Designing a nanobody against a RusA family endodeoxyribonuclease

Target, RusA family crossover junction endodeoxyribonuclease from Pseudoflavonifractor phocaeensis: MVEFTVPGIHGKDRPRMTRGGHVYTPKATEDFEAKVQWHFRRAVHGPIVPLEGPVSVTIKAYHPIPRSAPKYKQQAMLSGDLVPLTKPDADNVLKLVLDALNGLAYLDDKQVTRLRYQKRYALEPAVYVRVEEAVREA

Starting nanobody, numbered sequentially along the chain: QVQLQESGGGLVQAGGSLRLSCAASGYTYLITIMGWYRQAPGKEREFVAAILRRGETEYADSVKGRFTISRDNAKNTVYLQMNSLKPEDTAVYYCAALLNTPNAEQYWGQGTQVTVSS

Structure prediction before any mutation:
Amino acid sequence: MVEFTVPGIHGKDRPRMTRGGHVYTPKATEDFEAKVQWHFRRAVHGPIVPLEGPVSVTIKAYHPIPRSAPKYKQQAMLSGDLVPLTKPDADNVLKLVLDALNGLAYLDDKQVTRLRYQKRYALEPAVYVRVEEAVREA
Amino acid sequence: QVQLQESGGGLVQAGGSLRLSCAASGYTYLITIMGWYRQAPGKEREFVAAILRRGETEYADSVKGRFTISRDNAKNTVYLQMNSLKPEDTAVYYCAALLNTPNAEQYWGQGTQVTVSS
């Protein structure tokens, strides 16, 4: 089991095209993917050995509390009475994290057979990630 | 092959300053993150600071406010300005670089000794 928290929050943006017709990935996506990989490597004590069997992934996406929101809303966001209905979308964050961990946490994200994703508010945006072998159910 | 060359280590009195440098060469892929780790004798290697290609930084709590990481992308060189040094900062300091390869390859320097005397 490897778990870590990445400062900031970003989702996978769709590839974009230059005026010359070249496809590229936006720079913010590239930066956050690199941060996921860096924090994964910091959390691993020793050589990287990708998981080869079924994998379970847990993600907690912490969206920033708007500083402009009234204090009563900020407190409700901290307590979890209000949950994020804001971007980035869960599927875009998930795609970014799973792609970033290919060849690191597992060989291929097709190995992910169990997934839990939760949105929460926090004072500082972050993405919590846990990767572990999927437990066989009896 | 990527090679990382550290310099700037040495002996300094407590309260003093040092500036470490690490120059990257031999790369064919983009270096996305450069950073510093340190290892004191008998201890595990610990994270010190990192800087993304576009300037975002991260610091270990033990060095915040005393250390500053910076990067010169034209030279692919990372710097660590270490101020208000304490004996607890004594360690071998290792440069690290993360590449944008499919397996996110990471490379290490050979390390430079920093010794802070009381």
């Amino acid at each position: 089991m490897v778990e870590f928290t990445v400062p900031g929050i970003h989702g996978k943006d769709r590839p974009r095209m230059t005026r010359g017709g070249h496809v590229y990935t936006p720079k913010a996506t590239e930066d956050f993917e690199a941060k996921v990989q860096w924090h994964f490597r910091r959390a691993v004590h020793g050589p990287i050995v990708p998981l080869e069997g079924p994998v379970s992934v847990t993600i907690k996406a912490y969206h920033p509390i708007p500083r402009s929101a009234p204090k009563y809303k900020q407190q409700a966001m901290l307590s979890g009475d209000l949950v994020p209905l804001t971007k980035p979308d869960a599927d875009n964050v998930l795609k970014l994290v799973l792609d970033a961990l290919n060849g690191l946490a597992y060989l291929d994200d097709k190995q992910v057979t169990r997934l839990r994703y939760q949105k929460r508010y926090a004072l500082e945006p972050a993405v919590y990630v846990r990767v572990e072998e999927a437990v066989r159910e009896a | 092959q990527v090679q990382l060359q550290e310099s700037g280590g040495g002996l300094v009195q407590a309260g003093g300053s040092l500036r470490l440098s690490c120059a990257a060469s031999g790369y064919t892929y983009l270096i996305t993150i450069m950073g510093w780790y340190r290892q004191a004798p008998g201890k595990e290697r610990e994270f010190v600071a990192a800087i993304l290609r576009r300037g975002e930084t991260e610091y270990a709590d033990s060095v915040k406010g005393r250390f500053t990481i910076s990067r010169d992308n034209a030279k692919n060189t990372v710097y660590l300005q270490m101020n208000s040094l304490k004996p607890e900062d004594t360690a071998v300091y290792y440069c690290a670089a993360l590449l944008n390869t499919p397996n996110a390859e990471q490379y290490w320097g050979q390390g430079t000794q920093v010794t802070v005397s009381s």

However plausible they look, all structures and binding outcomes here are computed predictions, not measurements.

Design 1. Gln106Leu, in CDR3, ranks higher than the starting nanobody. Glutamine lies against the target's Arg41, and leucine keeps that contact while also reaching the target's Trp38. A nonpolar side chain probably suits the indole ring and the hydrocarbon stretch of the arginine. This design becomes the template for further edits.

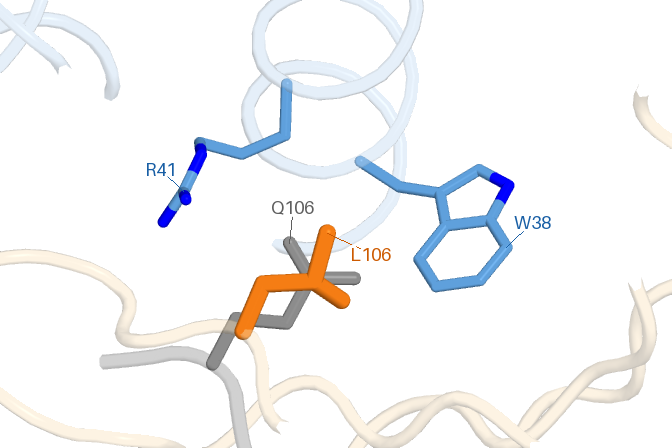
Gln106Leu beside the target's Trp38 and Arg41, with the old side chain gray, the new one orange and target residues blue. The close-ups each come from a single predicted structure, whose polar contacts are dashed; the discussion ignores those that don't recur across predictions.

Design 2. Leu52His, in CDR2, ranks far lower than the template. Leucine rests against the target's Asp31 and Lys35, whereas the histidine variant yields no reliable model of the complex. A rigid, polar ring may fit poorly between these side chains. The template keeps leucine.

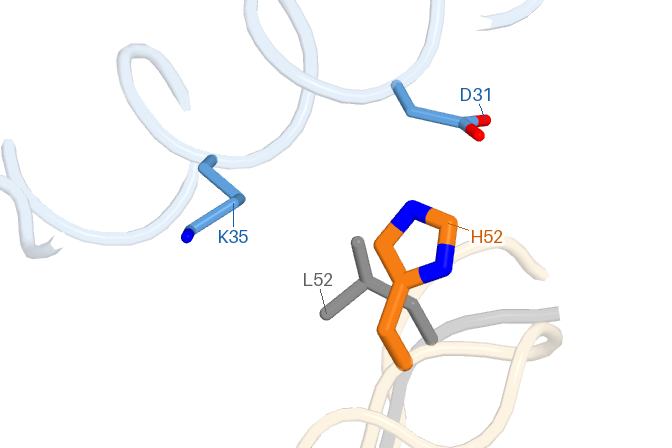
Leu52His with the target's Asp31 and Lys35.

Design 3. With Glu56Asp in CDR2, the design ranks lower and is set aside. Both acids form a salt bridge with the target's Lys35, but only glutamate also lies against it. Aspartate is one methylene shorter, which suggests that reach matters even when charge is preserved.

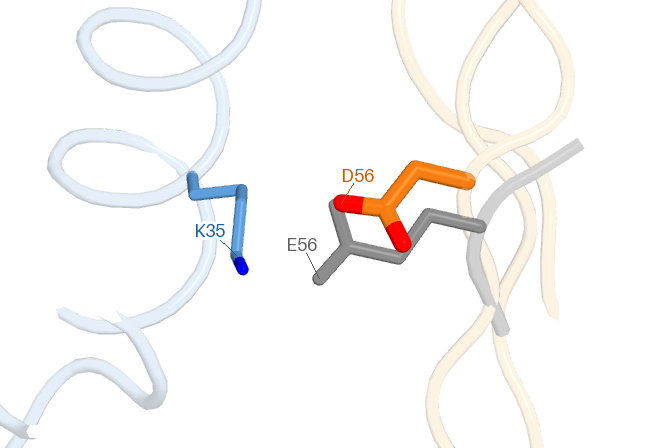
Glu56Asp with the target's Lys35.

Design 4. Glu58Asn in CDR2 and Glu105Ile in CDR3 together rank far lower, and neither is kept. In the template, Glu58 hydrogen-bonds to the target's His39 and forms a salt bridge with its Arg42, while Glu105 only grazes its Arg41. The variant cannot be placed with confidence. Removing two acids near target arginines may be costly, but the edits' effects cannot be separated.

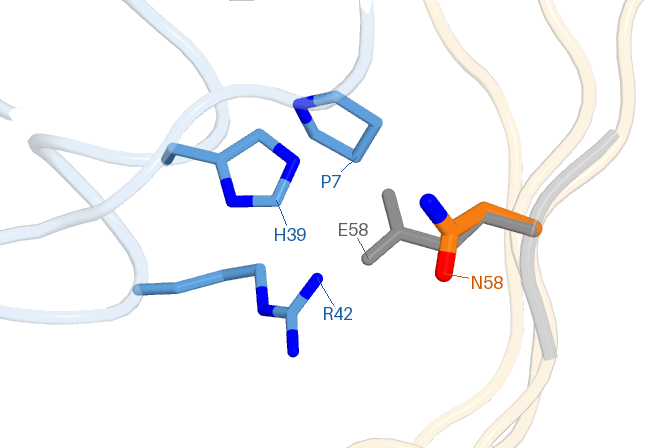
Glu58Asn laid onto the template's pose, with the target's Pro7, His39 and Arg42.

Design 5. Pairing Leu52His with Leu106Val gives a design that ranks far lower, so the template stands. The edits replace the leucines facing the target's Asp31 and Lys35 and its Trp38 and Arg41, and no dependable pose emerges. Since Leu52His does this alone, we learn little about valine at 106.

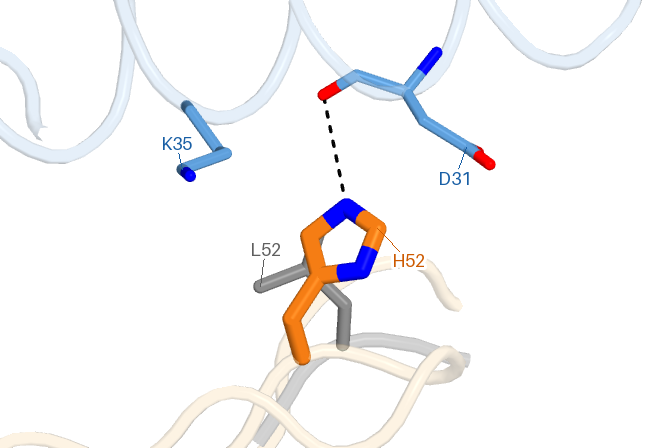
Leu52His with the target's Asp31 and Lys35.

Design 6. Leu52Val ranks higher and becomes the template. Valine touches the same target residues as leucine, Asp31 and Lys35. Elsewhere, the binder's Arg54 gives up its salt bridge to the target's Glu30 and meets Ala28, while the binder's Ala96 reaches Trp38. Given the histidine result, a compact nonpolar side chain seems to let CDR2 settle best.

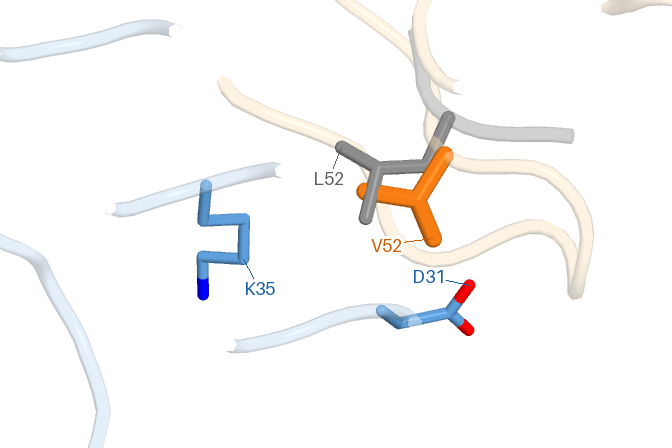
Leu52Val with the target's Asp31 and Lys35.

Design 7. The CDR3 edits Leu98Met and Pro102His rank lower as a pair and are dropped. Methionine keeps leucine's contacts with the target's Gln37 and Trp38 and adds Ala34, while either residue at 102 only brushes the target's Asn102. The new contacts that Arg54 and Ala96 make in design 6 disappear. Replacing proline might loosen the loop, but either edit could be responsible.

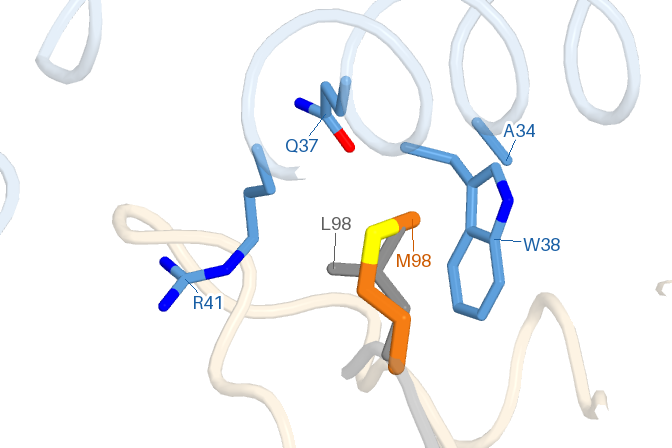
Leu98Met with the target's Ala34, Gln37, Trp38 and Arg41.

Design 8. Gly35Arg in CDR1, combined with Leu106Lys, ranks far lower. The binder's Gly35 sits at the edge of the target's Trp38, and Leu106 covers Trp38 and Arg41; the variant has no trustworthy pose. Arginine may crowd the space glycine leaves, and both new positive charges could be repelled by the target's arginines. Neither edit is retained.

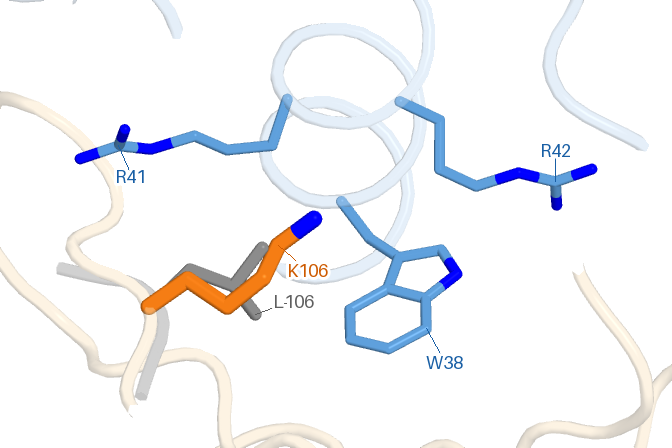
Leu106Lys laid onto the template's pose, with the target's Trp38, Arg41 and Arg42.

Design 9. On its own, Ala104Met in CDR3 ranks far lower and is discarded. The binder's alanine nestles against the target's Gln37 and Leu104, with a backbone hydrogen bond to Arg41. With methionine the pose is uncertain. Its long, unbranched side chain may be hard to accommodate in this arrangement of the loop.

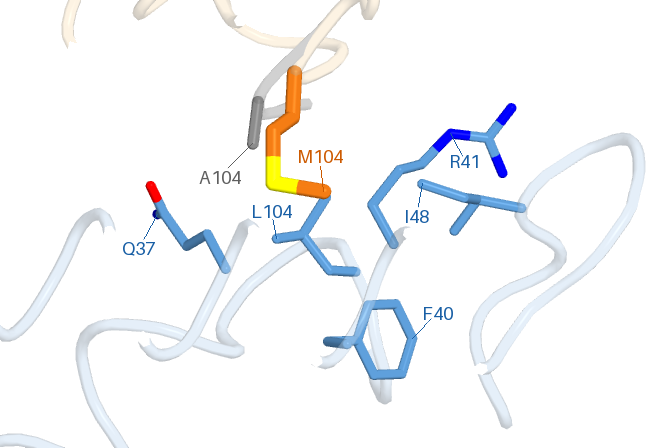
Ala104Met with the target's Gln37, Phe40, Arg41, Ile48 and Leu104.

Design 10. Two CDR2 edits, Ala50Tyr and Arg54His, rank higher together and form the new template. Alanine touches only the target's Trp38, whereas tyrosine spans Lys35, Trp38 and His39 and hydrogen-bonds to His39. Histidine at 54 keeps the contacts with the target's Lys27 and Asp31, loses Ala28 and hydrogen-bonds to Asp31.

The binder's Glu58 leaves His39 and Arg42 for a salt bridge with Lys35. In the framework, Phe47 loses the target's Arg42, while Tyr37 gains a hydrogen bond to it and Trp108 comes to rest on it. Broader aromatic coverage and less positive charge near Lys27 could both help, but this design cannot apportion the credit.

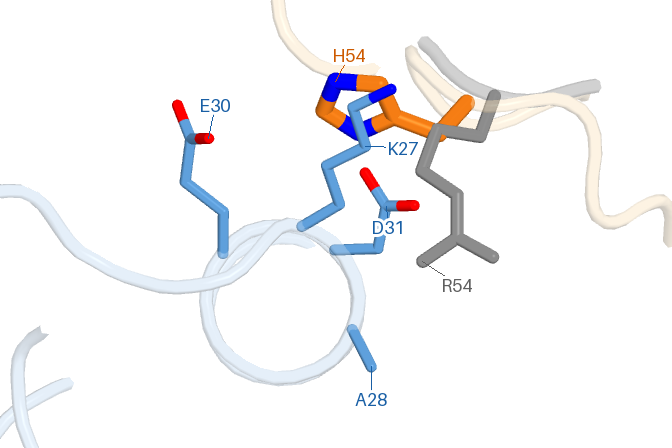
Arg54His with the target's Lys27, Ala28, Glu30 and Asp31.

Design 11. Glu56Asp with Leu106Asp ranks far lower, leaving the template unchanged. Asp56 again keeps only the salt bridge to the target's Lys35. Asp106 forms salt bridges with the target's Arg41 and Arg42 but loses Trp38, and the binder's Tyr37 no longer lies against Arg42. Glu56Asp is already unfavorable alone, so blame may be shared, but the added charge pairs do not rescue the design.

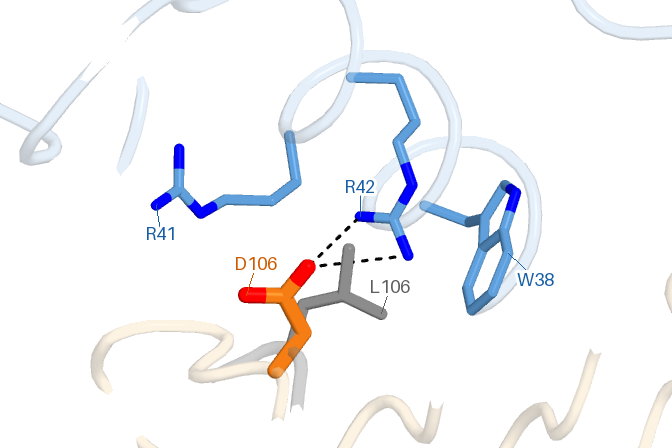
Leu106Asp with the target's Trp38, Arg41 and Arg42.

Design 12. The combination of Val52Leu and His54Ser ranks lower and is not carried forward. Leucine touches the target's Asp31 and Lys35, as valine does. Serine preserves the hydrogen bond to Asp31 but loses histidine's snug contact with it and with Lys27. Despite small gains elsewhere, the binder's Thr32 loses the target's Ala34, and Glu56 comes near the like-charged Asp31. Undoing the favorable edit of design 6 may account for part of the drop.

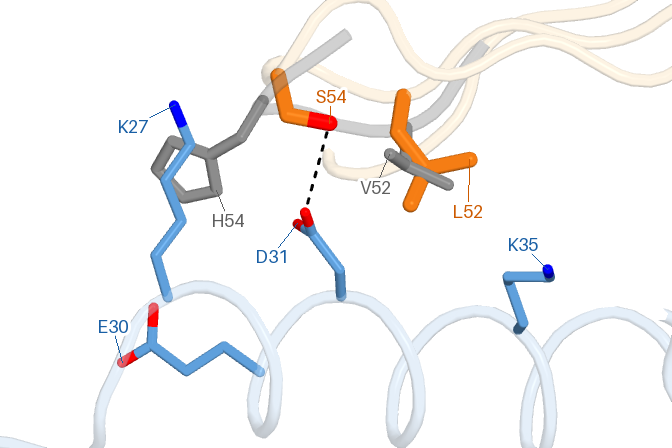
His54Ser and Val52Leu with the target's Lys27, Glu30, Asp31 and Lys35.

Design 13. Ala104Ile ranks about level with the template, which keeps alanine. Both residues touch the target's Gln37 and Leu104, so some extra bulk is tolerated without benefit. The contacts do not explain the contrast with methionine; side-chain shape or the changed template may matter.

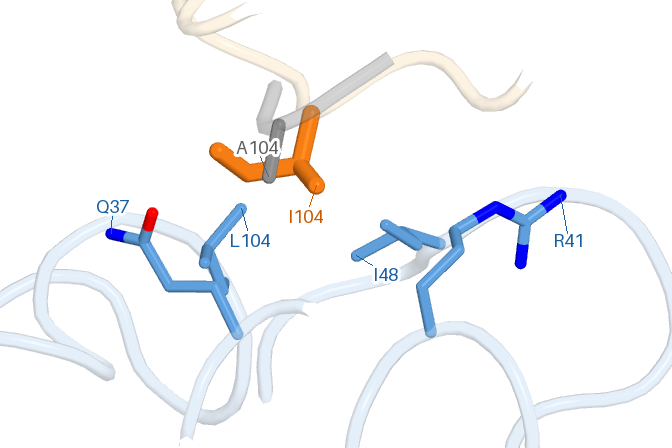
Ala104Ile with the target's Gln37, Arg41, Ile48 and Leu104.

Design 14. Glu56Gln leaves the ranking essentially unchanged, and glutamate stays. A hydrogen bond to the target's Lys35 replaces both the salt bridge and the close packing. Glutamine has glutamate's length without its charge, while the lower-ranking aspartate has the charge without the length. Reach therefore appears to matter more than charge.

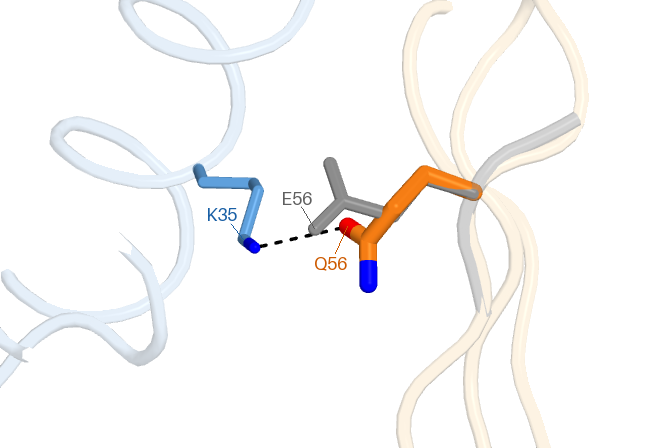
Glu56Gln with the target's Lys35.

Design 15. Ala96Ser and Leu106Ala, both in CDR3, rank about the same as the template and are not adopted. Serine presses on the target's Trp38, which Ala96 only skims in this template, while Ala106 loses Trp38 and keeps Arg41. The binder's Phe47, Leu98 and Asn103 gain contacts as Tyr37, Glu58 and Trp108 lose some. These shifts may offset one another, and leucine at 106 is dispensable in this combination.

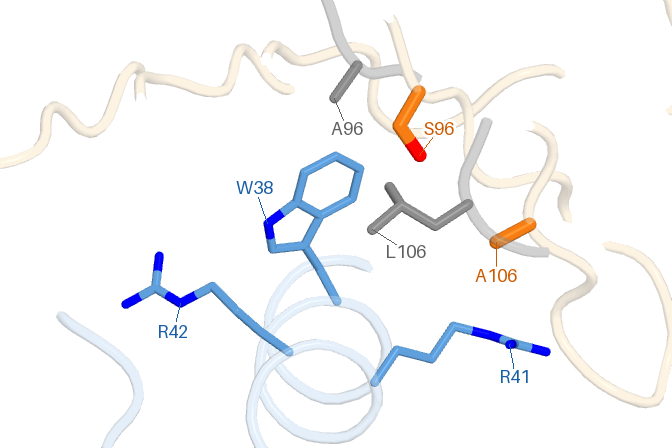
Leu106Ala and Ala96Ser with the target's Trp38, Arg41 and Arg42.

Design 16. Tyr50Thr ranks lower, so tyrosine remains. Threonine touches only the target's Trp38, giving up Lys35, His39 and the hydrogen bond to His39; the binder's Glu58 also loses its salt bridge to Lys35. This single edit supports a real contribution from tyrosine, probably through both its broad ring and the reach of its hydroxyl.

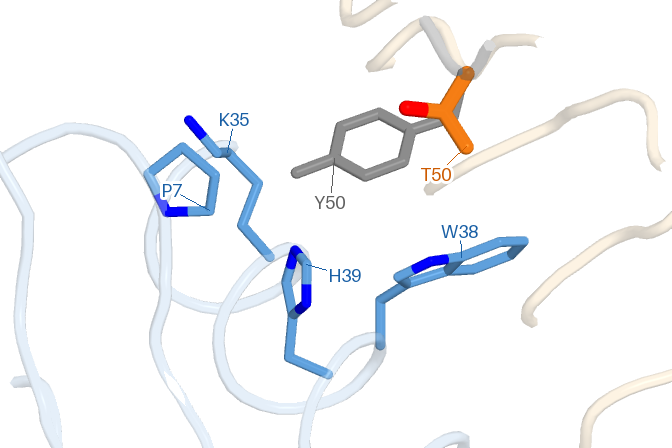
Tyr50Thr with the target's Pro7, Lys35, Trp38 and His39.

The best design overall is design 10, which carries Ala50Tyr, Leu52Val, Arg54His and Gln106Leu. It ranks far higher than the starting nanobody, and its interface is predicted with confidence.

Final nanobody: QVQLQESGGGLVQAGGSLRLSCAASGYTYLITIMGWYRQAPGKEREFVAYIVRHGETEYADSVKGRFTISRDNAKNTVYLQMNSLKPEDTAVYYCAALLNTPNAELYWGQGTQVTVSS

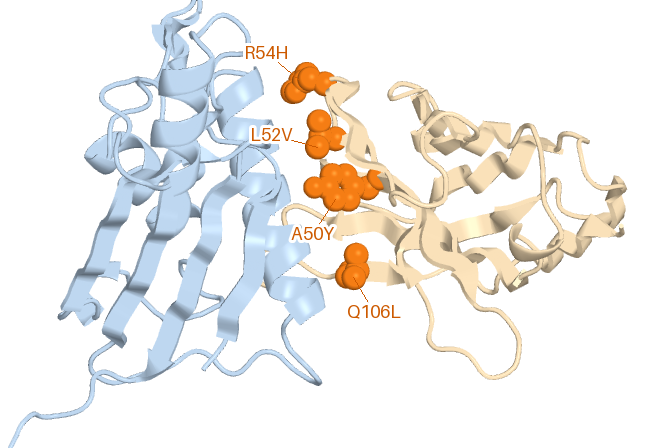
The final complex, with the target pale blue, the binder pale orange and side chains that differ from the start shown as orange spheres.

The predictions favor a binder that covers the target's helical face from Lys27 to Arg42, centered on Trp38. In the final model, the binder's Ile33, Tyr37, Tyr50, Leu98 and Leu106 surround that tryptophan, while Tyr37 and Trp108 lie against Arg42.

In CDR2, they favor tyrosine at 50 to reach the target's His39, a compact nonpolar valine at 52, and a side chain long enough at 56 to engage Lys35, either glutamate or glutamine. Histidine at 54 and glutamate at 58 belong to the best arrangement, though neither is tested alone. In CDR3, alanine or isoleucine suits 104, and leucine is preferred to glutamine at 106, where alanine is tolerated alongside Ser96.

The predictions disfavor threonine at 50, histidine at 52, aspartate at 56 and methionine at 104. Charged residues at 106 also appear risky, although they occur only in paired edits. Despite this face's many charges, the models seem to reward close fit around Trp38 and Lys35 more than extra salt bridges.